The target is a DUF3293 domain-containing protein from Pseudomonadota, and the binder is a nanobody; residues are numbered sequentially along each chain.

Target sequence: MTTASLIPSETLFAYLETNFIVFDEQMFILRIGQYCPTLSHLYKIHKTKTCLFITAYNPYGQILNESVNLKRNIDLATELEDKALKYCPAEGKHPSGDWPSESSYLVLSLSLEESCELGKKYEQNAIVWCDSDCVPQLILLR

Starting binder, the first parent sequence: QVQLQESGGGLVQAGGSLRLSCAASGSSIEGALAGWYRQAPGKQREFVAISYQSLPGPAGSVKGRFTISRDNAKNTVYLQMNSLEPEDTAVYYCNVNQIPGSYWGQGTQVTVSA

Modelled complex:
């Protein structure tokens, strides 16, 4: 039986409105459900077909102090480096400013299954994942 | 695994209405994030409507003309399309995001004639 998600609806709808900002050589923004032509170019350069937008900040939406969040993100980045994954810095930022910004990473070349496992490890409500169609999707983890 | 089957597409004159259905099998979609996307010839796939826990999410490009709804007893998601215009001509895809996956139907063609 597939159970209903535990994510509050206002939190989920905030994700749908969030700018997922990627700080590559040129900054670009991912939005759920919107084709991203810059991402298509990035895939070609790195010879990849997938990306994952992930943070370790604020597990399950529980706001933690910055030093704890920074340590969690350092742990995440260390794991990415240990796996020799390509990634770049990023930030999830809601346009209203009513939701805390979260330092994040855009990670290339993970499968959906691997991406979900990583997001669950860092206790996230959801991740943003994109296949070769370059249309970002919100993937619910809980 | 969830399998999705869209239906209800077809040819309709401008100003008309259609209701698309997305029947899910293999697993219940109650509580899932479900939505509709479309892809017109020569264009990229674009978001149309989304629903979470039976609540409609932020509207896509077709504000006010299209309404998403669900019937959990039939494990089905609907898209009511009103005031159709020729620019609505596209293949419409159902998407269900269910823990731990994202699933797509094969699409249903909607053609709106002037």
């Amino acid at each position: 039986m597939t159970t209903a998600s535990l994510i509050p609806s206002e939190t989920l709808f905030a994700y749908l409105e969030t700018n997922f900002i990627v700080f590559d050589e040129q900054m670009f923004i991912l939005r759920i459900g919107q084709y991203c032509p810059t991402l298509s170019h990035l895939y070609k350069i790195h010879k990849t077909k997938t990306c994952l937008f992930i943070t370790a900040y604020n597990p399950y939406g529980q706001i933690l102090n910055e030093s704890v969040n920074l340590k969690r993100n350092i742990d995440l980045a260390t794991e990415l480096e240990d796996k020799a994954l390509k990634y770049c810095p990023a930030e999830g930022k809601h346009p209203s400013g009513d939701w805390p910004s979260e330092s994040s990473y855009l990670v290339l070349s993970l499968s959906l299954e691997e991406s979900c496992e990583l997001g669950k490890k860092y206790e996230q409500n959801a991740i943003v994942w994109c296949d070769s169609d370059c249309v970002p999707q919100l993937i619910l983890l809980r | 695994q969830v399998q999705l089957q869209e239906s209800g597409g077809g040819l309709v004159q401008a100003g008309g209405s259609l209701r698309l259905s997305c029947a899910a099998s293999g697993s219940s979609i109650e509580g899932a994030l479900a939505g509709w996307y479309r892809q017109a010839p020569g264009k990229q796939r674009e978001f149309v409507a989304i629903s979470y826990q039976s609540l409609p999410g932020p509207a896509g490009s077709v504000k006010g003309r299209f309404t998403i709804s669900r019937d959990n007893a039939k494990n089905t998601v609907y898209l009511q399309m009103n005031s159709l215009e020729p620019e609505d001509t596209a293949v419409y895809y159902c998407n269900v995001n269910q823990i731990p996956g994202s699933y797509w139907g094969q699409g249903t063609q909607v053609t709106v004639s002037a």

Every structure and every outcome below is a model's prediction; nothing here has been measured in a laboratory.

## Variant 1: positions 56 and 100

What happens when two loop prolines are replaced together, p.Pro56Thr in CDR2 and p.Pro100Ser in CDR3? In the parent sequence, Pro56 only grazes the target's Phe13, and Pro100 lightly touches the target's Cys116 and Lys120.

The variant is predicted to bind far more weakly, so the parent sequence stays. The model settles on no reliable placement for the variant, and such slight original contacts don't explain so large a loss. Nor can the blame be divided between the two mutations.

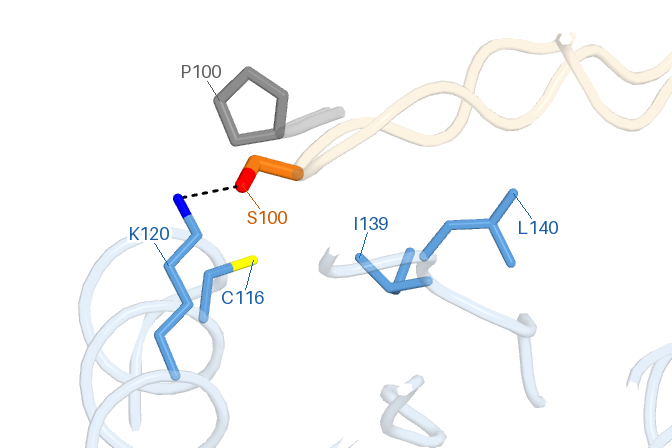
Close-up of p.Pro100Ser (old side chain gray, new one orange) with the target's Cys116, Lys120, Ile139 and Leu140 in blue. Here and below, any dashes link polar atoms that lie close in one sampled model; the discussion ignores those that don't recur across predictions.

## Variant 2: positions 99 and 102

Now CDR3 changes at two places, p.Ile99Leu and p.Ser102Leu. Ile99 lies against the target's Leu140, Leu141 and Arg142, while Ser102 hydrogen-bonds to the target's Gln137. Does swapping that polar group for a greasy one pay?

By the model, yes: computed binding goes up, and both mutations carry forward. Leu99 keeps the old contacts. Leu102 gives up the hydrogen bond but lies against Gln137 and Ile139, and the binder's Tyr37 and Asn95 now hydrogen-bond to Gln137. A likely reason is the added nonpolar contact with Ile139, though the pair was tested together.

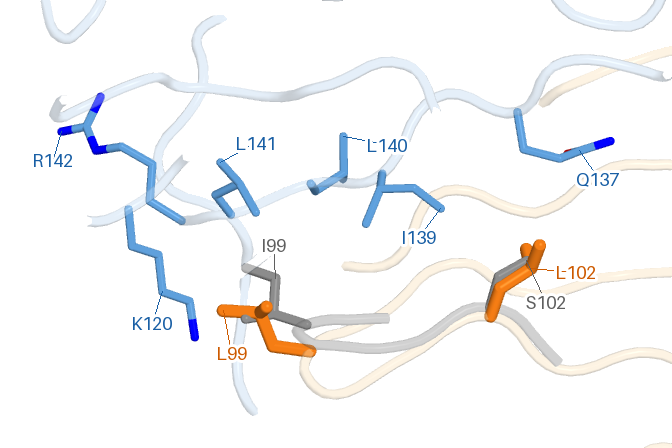
Close-up of p.Ile99Leu and p.Ser102Leu with the target's Lys120, Gln137, Ile139, Leu140, Leu141 and Arg142.

## Variant 3: positions 33 and 56

Leu33 in CDR1 sits against Leu138 and Leu140 on a strand of the target, and Pro56 still just brushes Phe13. How does the parent sequence take p.Leu33Phe with p.Pro56Asp?

Badly, according to the model: binding is computed to be much less favorable, and neither mutation is kept. No trustworthy pose emerges, so there are no new contacts to read. Phenylalanine's extra bulk may not fit where Leu33 sits, but the new charge at position 56 could equally be at fault.

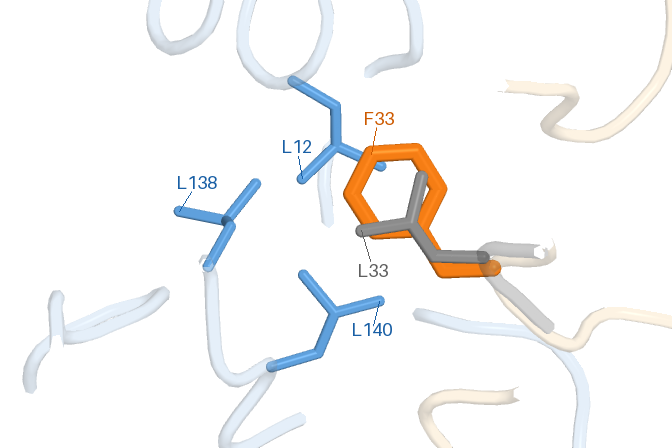
Close-up of p.Leu33Phe with the target's Leu12, Leu138 and Leu140.

## Variant 4: position 57

Gly57 in CDR2 has no side chain and merely skims the target's Phe13. What could p.Gly57Tyr, a single mutation, add here?

The modelled interaction gets stronger, and Tyr57 joins the parent sequence. The new ring rests on the target's helix, against Leu16 and Glu17. It takes over from the neighboring Pro58, which loses its contacts with those same residues, while Leu33 gains contact with Leu12. The likely benefit is a large aromatic surface where there was almost none.

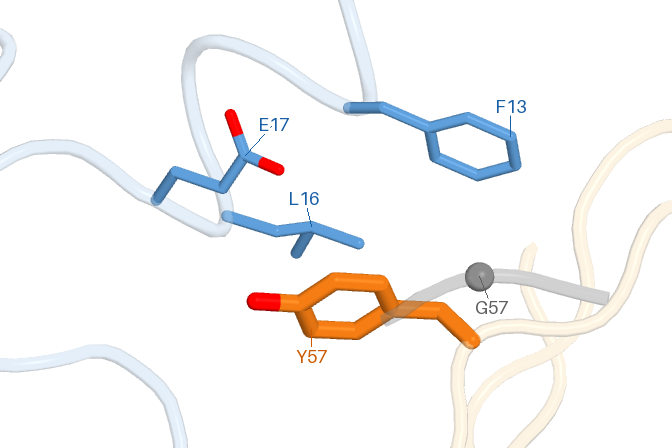
Close-up of p.Gly57Tyr with the target's Phe13, Leu16 and Glu17.

## Variant 5: position 57

Tyr57 lies beside an acidic target residue, Glu17, as well as Leu16. Would p.Tyr57Lys, which brings a positive charge, do better?

The model says no, and by a wide margin: the variant is much less likely to bind, and Tyr57 stays. Lys57 does form a salt bridge with Glu17 and touches Phe13, yet contact with Leu16 is gone. The charge pairing apparently doesn't repay the lost aromatic surface.

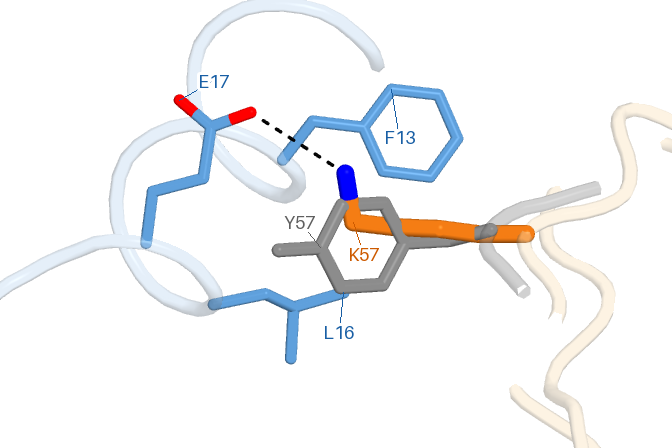
Close-up of p.Tyr57Lys with the target's Phe13, Leu16 and Glu17.

## Variant 6: positions 31 and 102

Consider p.Gly31Asp in CDR1 with p.Leu102Thr in CDR3. Gly31 makes only light contact with the target's Ala4 and Ser5; Leu102 lies against Gln137 and Ile139. Can threonine serve both of those neighbors?

On paper it does, hydrogen-bonding to Gln137 and still touching Ile139. Even so, computed binding goes down sharply and the parent sequence is unchanged. Asp31 finds only a faint contact with Thr3, and Tyr37 loses its hydrogen bond to Gln137. Threonine's smaller nonpolar surface may contribute, but the acidic mutation came with it.

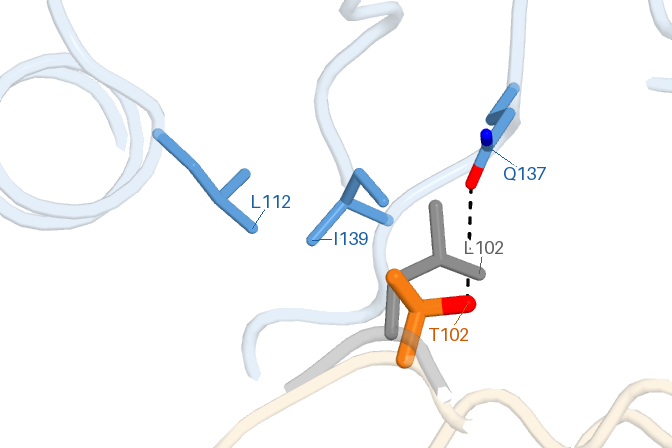
Close-up of p.Leu102Thr with the target's Leu112, Gln137 and Ile139.

## Variant 7: position 99

Leu99 touches the target's Leu140, Leu141 and Arg142. Does it matter if p.Leu99Ile restores the starting residue, with everything else left alone?

Hardly: the variant is predicted to bind about as well as the parent sequence, which is retained. Ile99 meets the same target residues. The two side chains are equal in size and both nonpolar, so near-equivalence is reasonable.

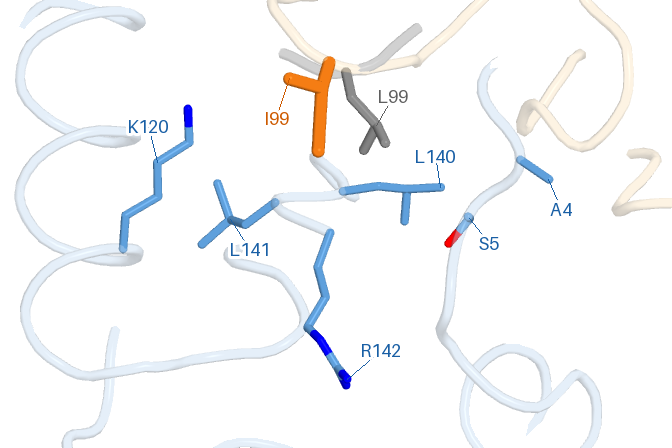
Close-up of p.Leu99Ile with the target's Ala4, Ser5, Lys120, Leu140, Leu141 and Arg142.

## Variant 8: positions 101 and 102

Gly101 makes no lasting contact with the target, whereas its neighbor Leu102 covers Gln137 and Ile139. What follows from p.Gly101Ser plus p.Leu102Ser?

The modelled interaction gets much weaker, and the parent sequence holds. The model offers no dependable pose, so the contacts can't say why. Losing leucine's nonpolar surface is a plausible factor, but the change at Gly101 isn't separated from it.

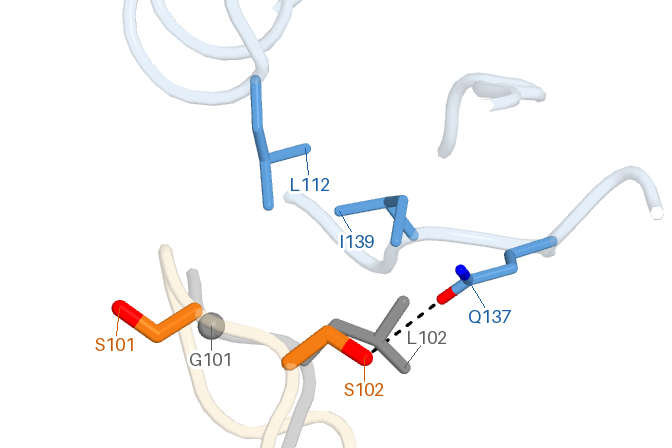
Close-up of p.Leu102Ser and p.Gly101Ser with the target's Leu112, Gln137 and Ile139.

## Variant 9: position 31

With Gly31 only skimming Ala4 and Ser5, there seems to be room for a side chain. Does p.Gly31Gln use it?

It makes contact, but without profit: predicted binding is essentially level, and Gly31 remains. Gln31 rests on the target's Ala4, while the binder's Asn97 loses its packing against Leu140. A polar side chain on a small alanine probably adds little.

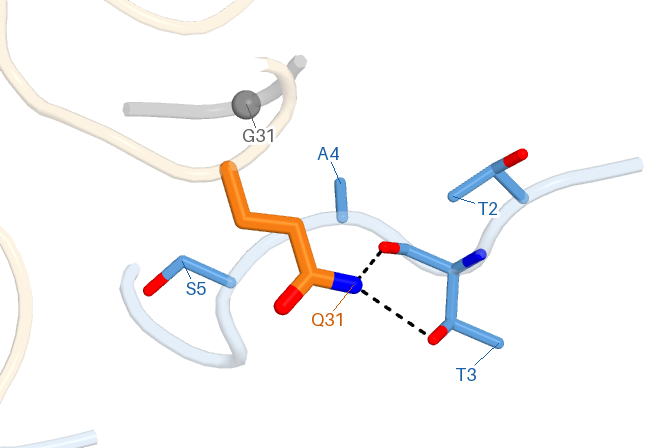
Close-up of p.Gly31Gln with the target's Thr2, Thr3, Ala4 and Ser5.

## Variant 10: positions 97 and 99

The side chain of Asn97 in CDR3 hydrogen-bonds to the backbone of the target's Leu138 and Leu140, and it also lies against Ile139 and Leu140. What do p.Asn97Asp and p.Leu99Met do together?

The variant is computed to be far less favorable, so neither is adopted. Asp97 keeps the bond to Leu140's backbone but loses the one to Leu138's. Met99 leaves Leu140 and Arg142 for Cys116 and Lys120, still touching Leu141. The missing hydrogen bond is a reasonable suspect, not a proven one.

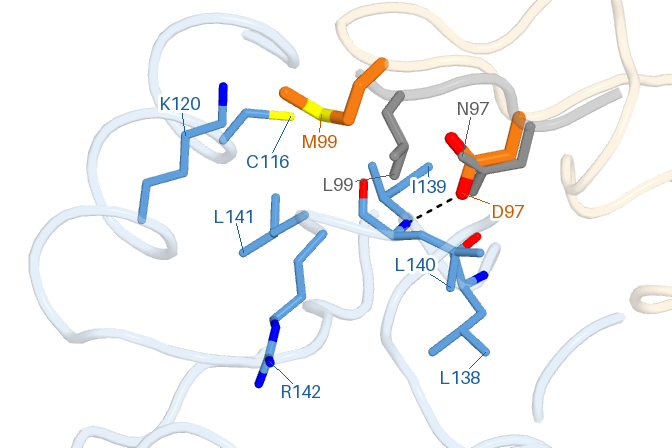
Close-up of p.Leu99Met and p.Asn97Asp with the target's Cys116, Lys120, Leu138, Ile139, Leu140, Leu141 and Arg142.

## Variant 11: positions 31 and 53

Gln53 in CDR2 lightly touches the target's Ser5, Ile7 and Ser9, and Gly31 skims Ala4 and Ser5. Do p.Gly31Thr and p.Gln53Lys turn these brushes into something useful?

The contacts firm up, but the model sees no real change in binding, and the parent sequence stands. Thr31 sits against Ala4 and Ser5, and Lys53 hydrogen-bonds to the backbone of Ile7. These polar gains at the edge are perhaps too small to matter.

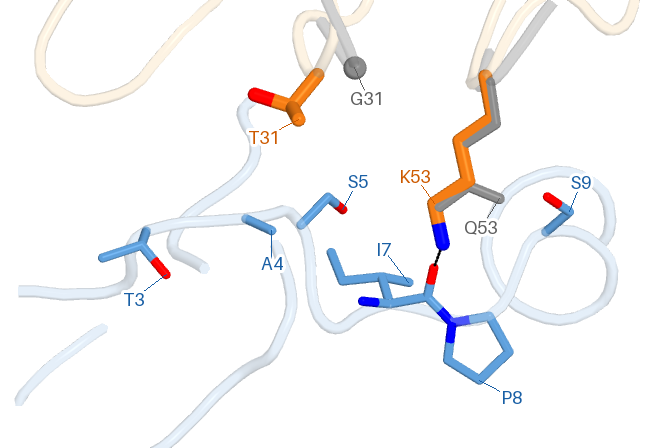
Close-up of p.Gln53Lys and p.Gly31Thr with the target's Thr3, Ala4, Ser5, Ile7, Pro8 and Ser9.

## Variant 12: positions 57 and 99

Here p.Tyr57Asp removes the ring resting on Leu16 and Glu17, and p.Leu99Ile repeats a mutation already seen alone. Which should dominate?

Predicted binding drops heavily, and the parent sequence survives. Since p.Leu99Ile alone made almost no difference, p.Tyr57Asp is the probable culprit. Asp57 touches Phe13 but neither Leu16 nor Glu17. It is small and shares Glu17's negative charge, a poor substitute for tyrosine.

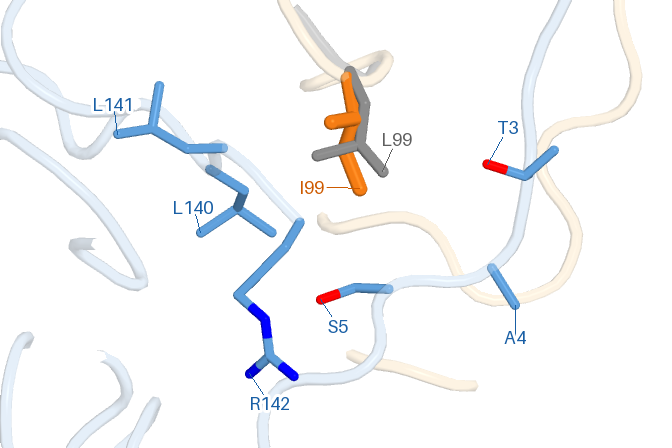
Close-up of p.Leu99Ile with the target's Thr3, Ala4, Ser5, Leu140, Leu141 and Arg142.

## Variant 13: positions 53 and 57

The same p.Tyr57Asp now comes with p.Gln53Glu, at a residue that only grazes Ser5, Ile7 and Ser9. Does the new partner alter the picture?

It doesn't: the variant is much less likely to bind, by the model, and is dropped. No believable pose is available. The loss of Tyr57 again looks sufficient, which leaves the effect of p.Gln53Glu unknown.

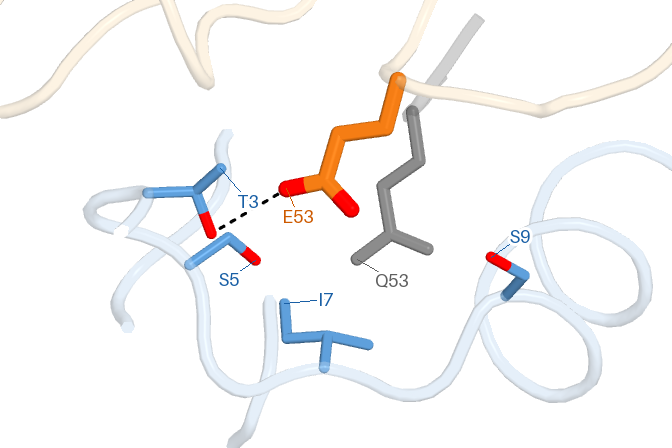
Close-up of p.Gln53Glu with the target's Thr3, Ser5, Ile7 and Ser9.

## Variant 14: positions 55 and 97

Leu55 in CDR2 sits against the target's Phe13, and Asn97 holds the backbone of Leu138 and Leu140. What comes of p.Leu55Tyr with p.Asn97Ile?

Binding is predicted to be weaker, a clear loss though not among the largest, and the parent sequence is kept. Tyr55 keeps Phe13 and adds Ser9. Ile97 touches Ile139 but, being nonpolar, can't replace asparagine's hydrogen bonds. That is the likelier cost, though the pair isn't separated.

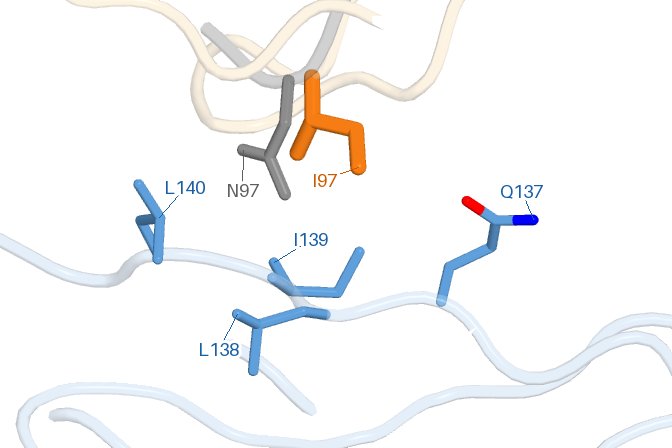
Close-up of p.Asn97Ile with the target's Gln137, Leu138, Ile139 and Leu140.

## Variant 15: positions 56 and 99

Take p.Pro56Thr, at the residue grazing Phe13, with p.Leu99Phe, at the one covering Leu140, Leu141 and Arg142. Does an aromatic ring suit position 99?

This variant is predicted to bind more tightly, and both mutations enter the parent sequence. Thr56 has no stable contact. Phe99 reaches Cys116 and Lys120 on a helix and keeps Leu141. Its larger aromatic surface may help, but Met99 touched the same residues in a losing pair, so contacts alone don't settle it.

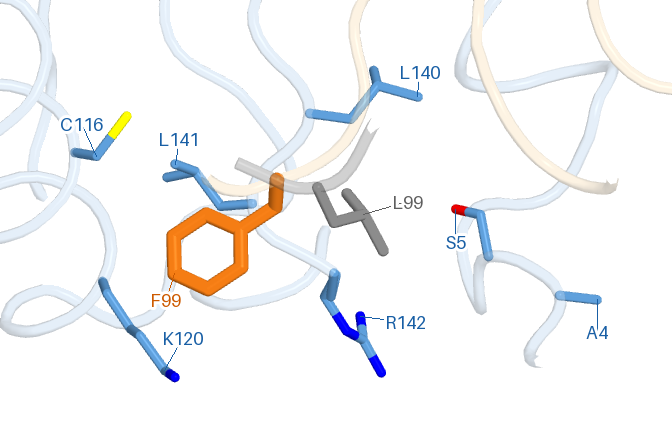
Close-up of p.Leu99Phe with the target's Ala4, Ser5, Cys116, Lys120, Leu140, Leu141 and Arg142.

## Variant 16: positions 33 and 99

Leu33 now covers the target's Leu12, Leu138 and Leu140, and Phe99 covers Cys116, Lys120 and Leu141. How do p.Leu33Phe and p.Phe99Leu fare as a pair?

Computed binding falls a long way, and the parent sequence stays. Once more there is no reliable pose to inspect. Phe33 has now appeared in two heavy losses, which fits a site too tight for its bulk, but it has never been tested alone.

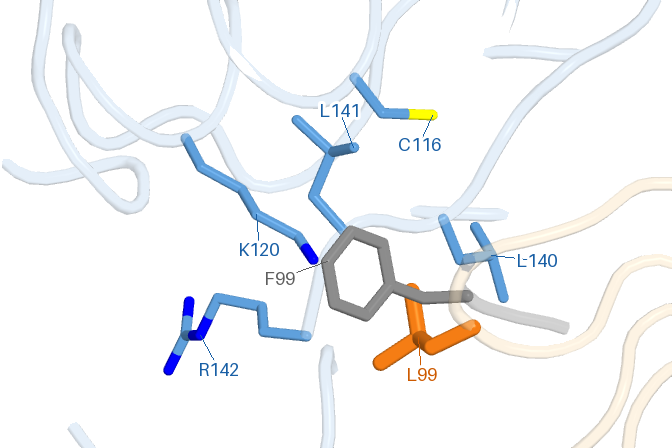
Close-up of p.Phe99Leu with the target's Cys116, Lys120, Leu140, Leu141 and Arg142.

## Variant 17: position 57

Tyr57 now touches Phe13, Leu16 and Glu17. Could p.Tyr57Arg, long and positively charged, match it?

Not in the model, where the interaction becomes much weaker and Tyr57 is retained. Arg57 touches only Phe13, and Leu33 loses Leu12. As with lysine, a positive charge near Glu17 seems no replacement for the aromatic ring.

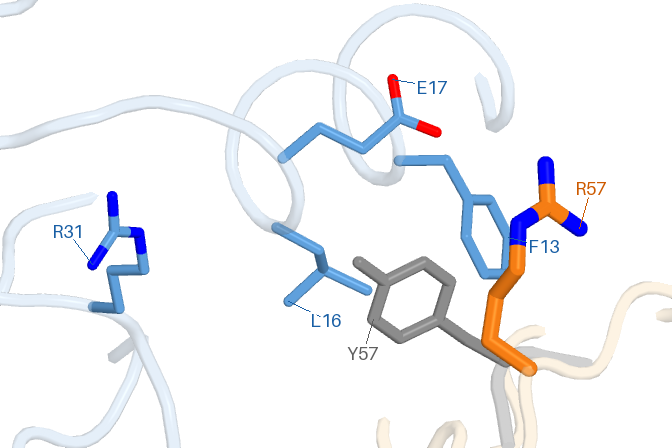
Close-up of p.Tyr57Arg with the target's Phe13, Leu16, Glu17 and Arg31.

## The best design

The best design is the parent sequence set by variant 15, carrying p.Pro56Thr, p.Gly57Tyr, p.Ile99Phe and p.Ser102Leu relative to the start. Its predicted gain over the start is large.

Final binder sequence: QVQLQESGGGLVQAGGSLRLSCAASGSSIEGALAGWYRQAPGKQREFVAISYQSLTYPAGSVKGRFTISRDNAKNTVYLQMNSLEPEDTAVYYCNVNQFPGLYWGQGTQVTVSA

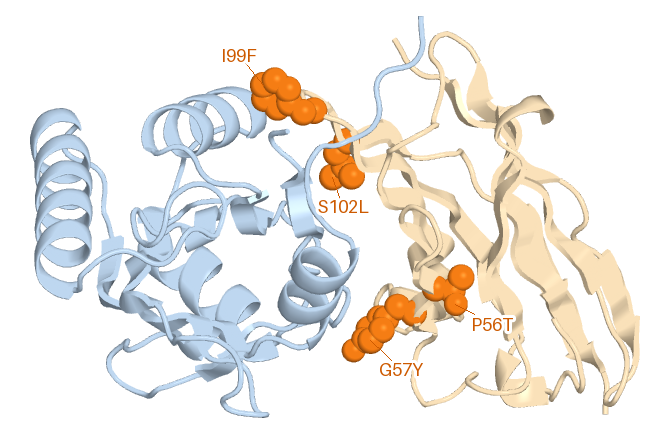
The whole final complex, with the target pale blue, the binder pale orange and the side chains that differ from the start shown as orange spheres.

## What this target wants from a binder

The predictions favor a mostly nonpolar surface with a few well-placed hydrogen bonds. Position 57 gives the clearest lesson: tyrosine, lying on the helix at Leu16 and Glu17, beats glycine, and lysine, arginine and aspartate all lose heavily. A salt bridge to Glu17 isn't enough.

In CDR3, the predictions favor leucine at 102, against Gln137 and Ile139; serine and threonine did worse there, though always alongside another mutation. Position 99 wants a nonpolar side chain. Leucine and isoleucine are nearly interchangeable, and phenylalanine came with a gain shared with p.Pro56Thr. Asparagine at 97 is worth keeping for its hydrogen bonds to the target's backbone, since aspartate and isoleucine each appeared in losing pairs.

Leucine at 33 looks preferable to phenylalanine, again only from pairs. Tyr52, which hydrogen-bonds to Ser5 and the backbone of Ile7, was never varied, so its importance is inferred from contacts alone. Positions 31 and 53 seem to offer little: polar mutations there left predicted binding level, and the acidic ones were tried only in losing pairs. Best avoided, then, are charges in place of Tyr57 and polar replacements for Leu102.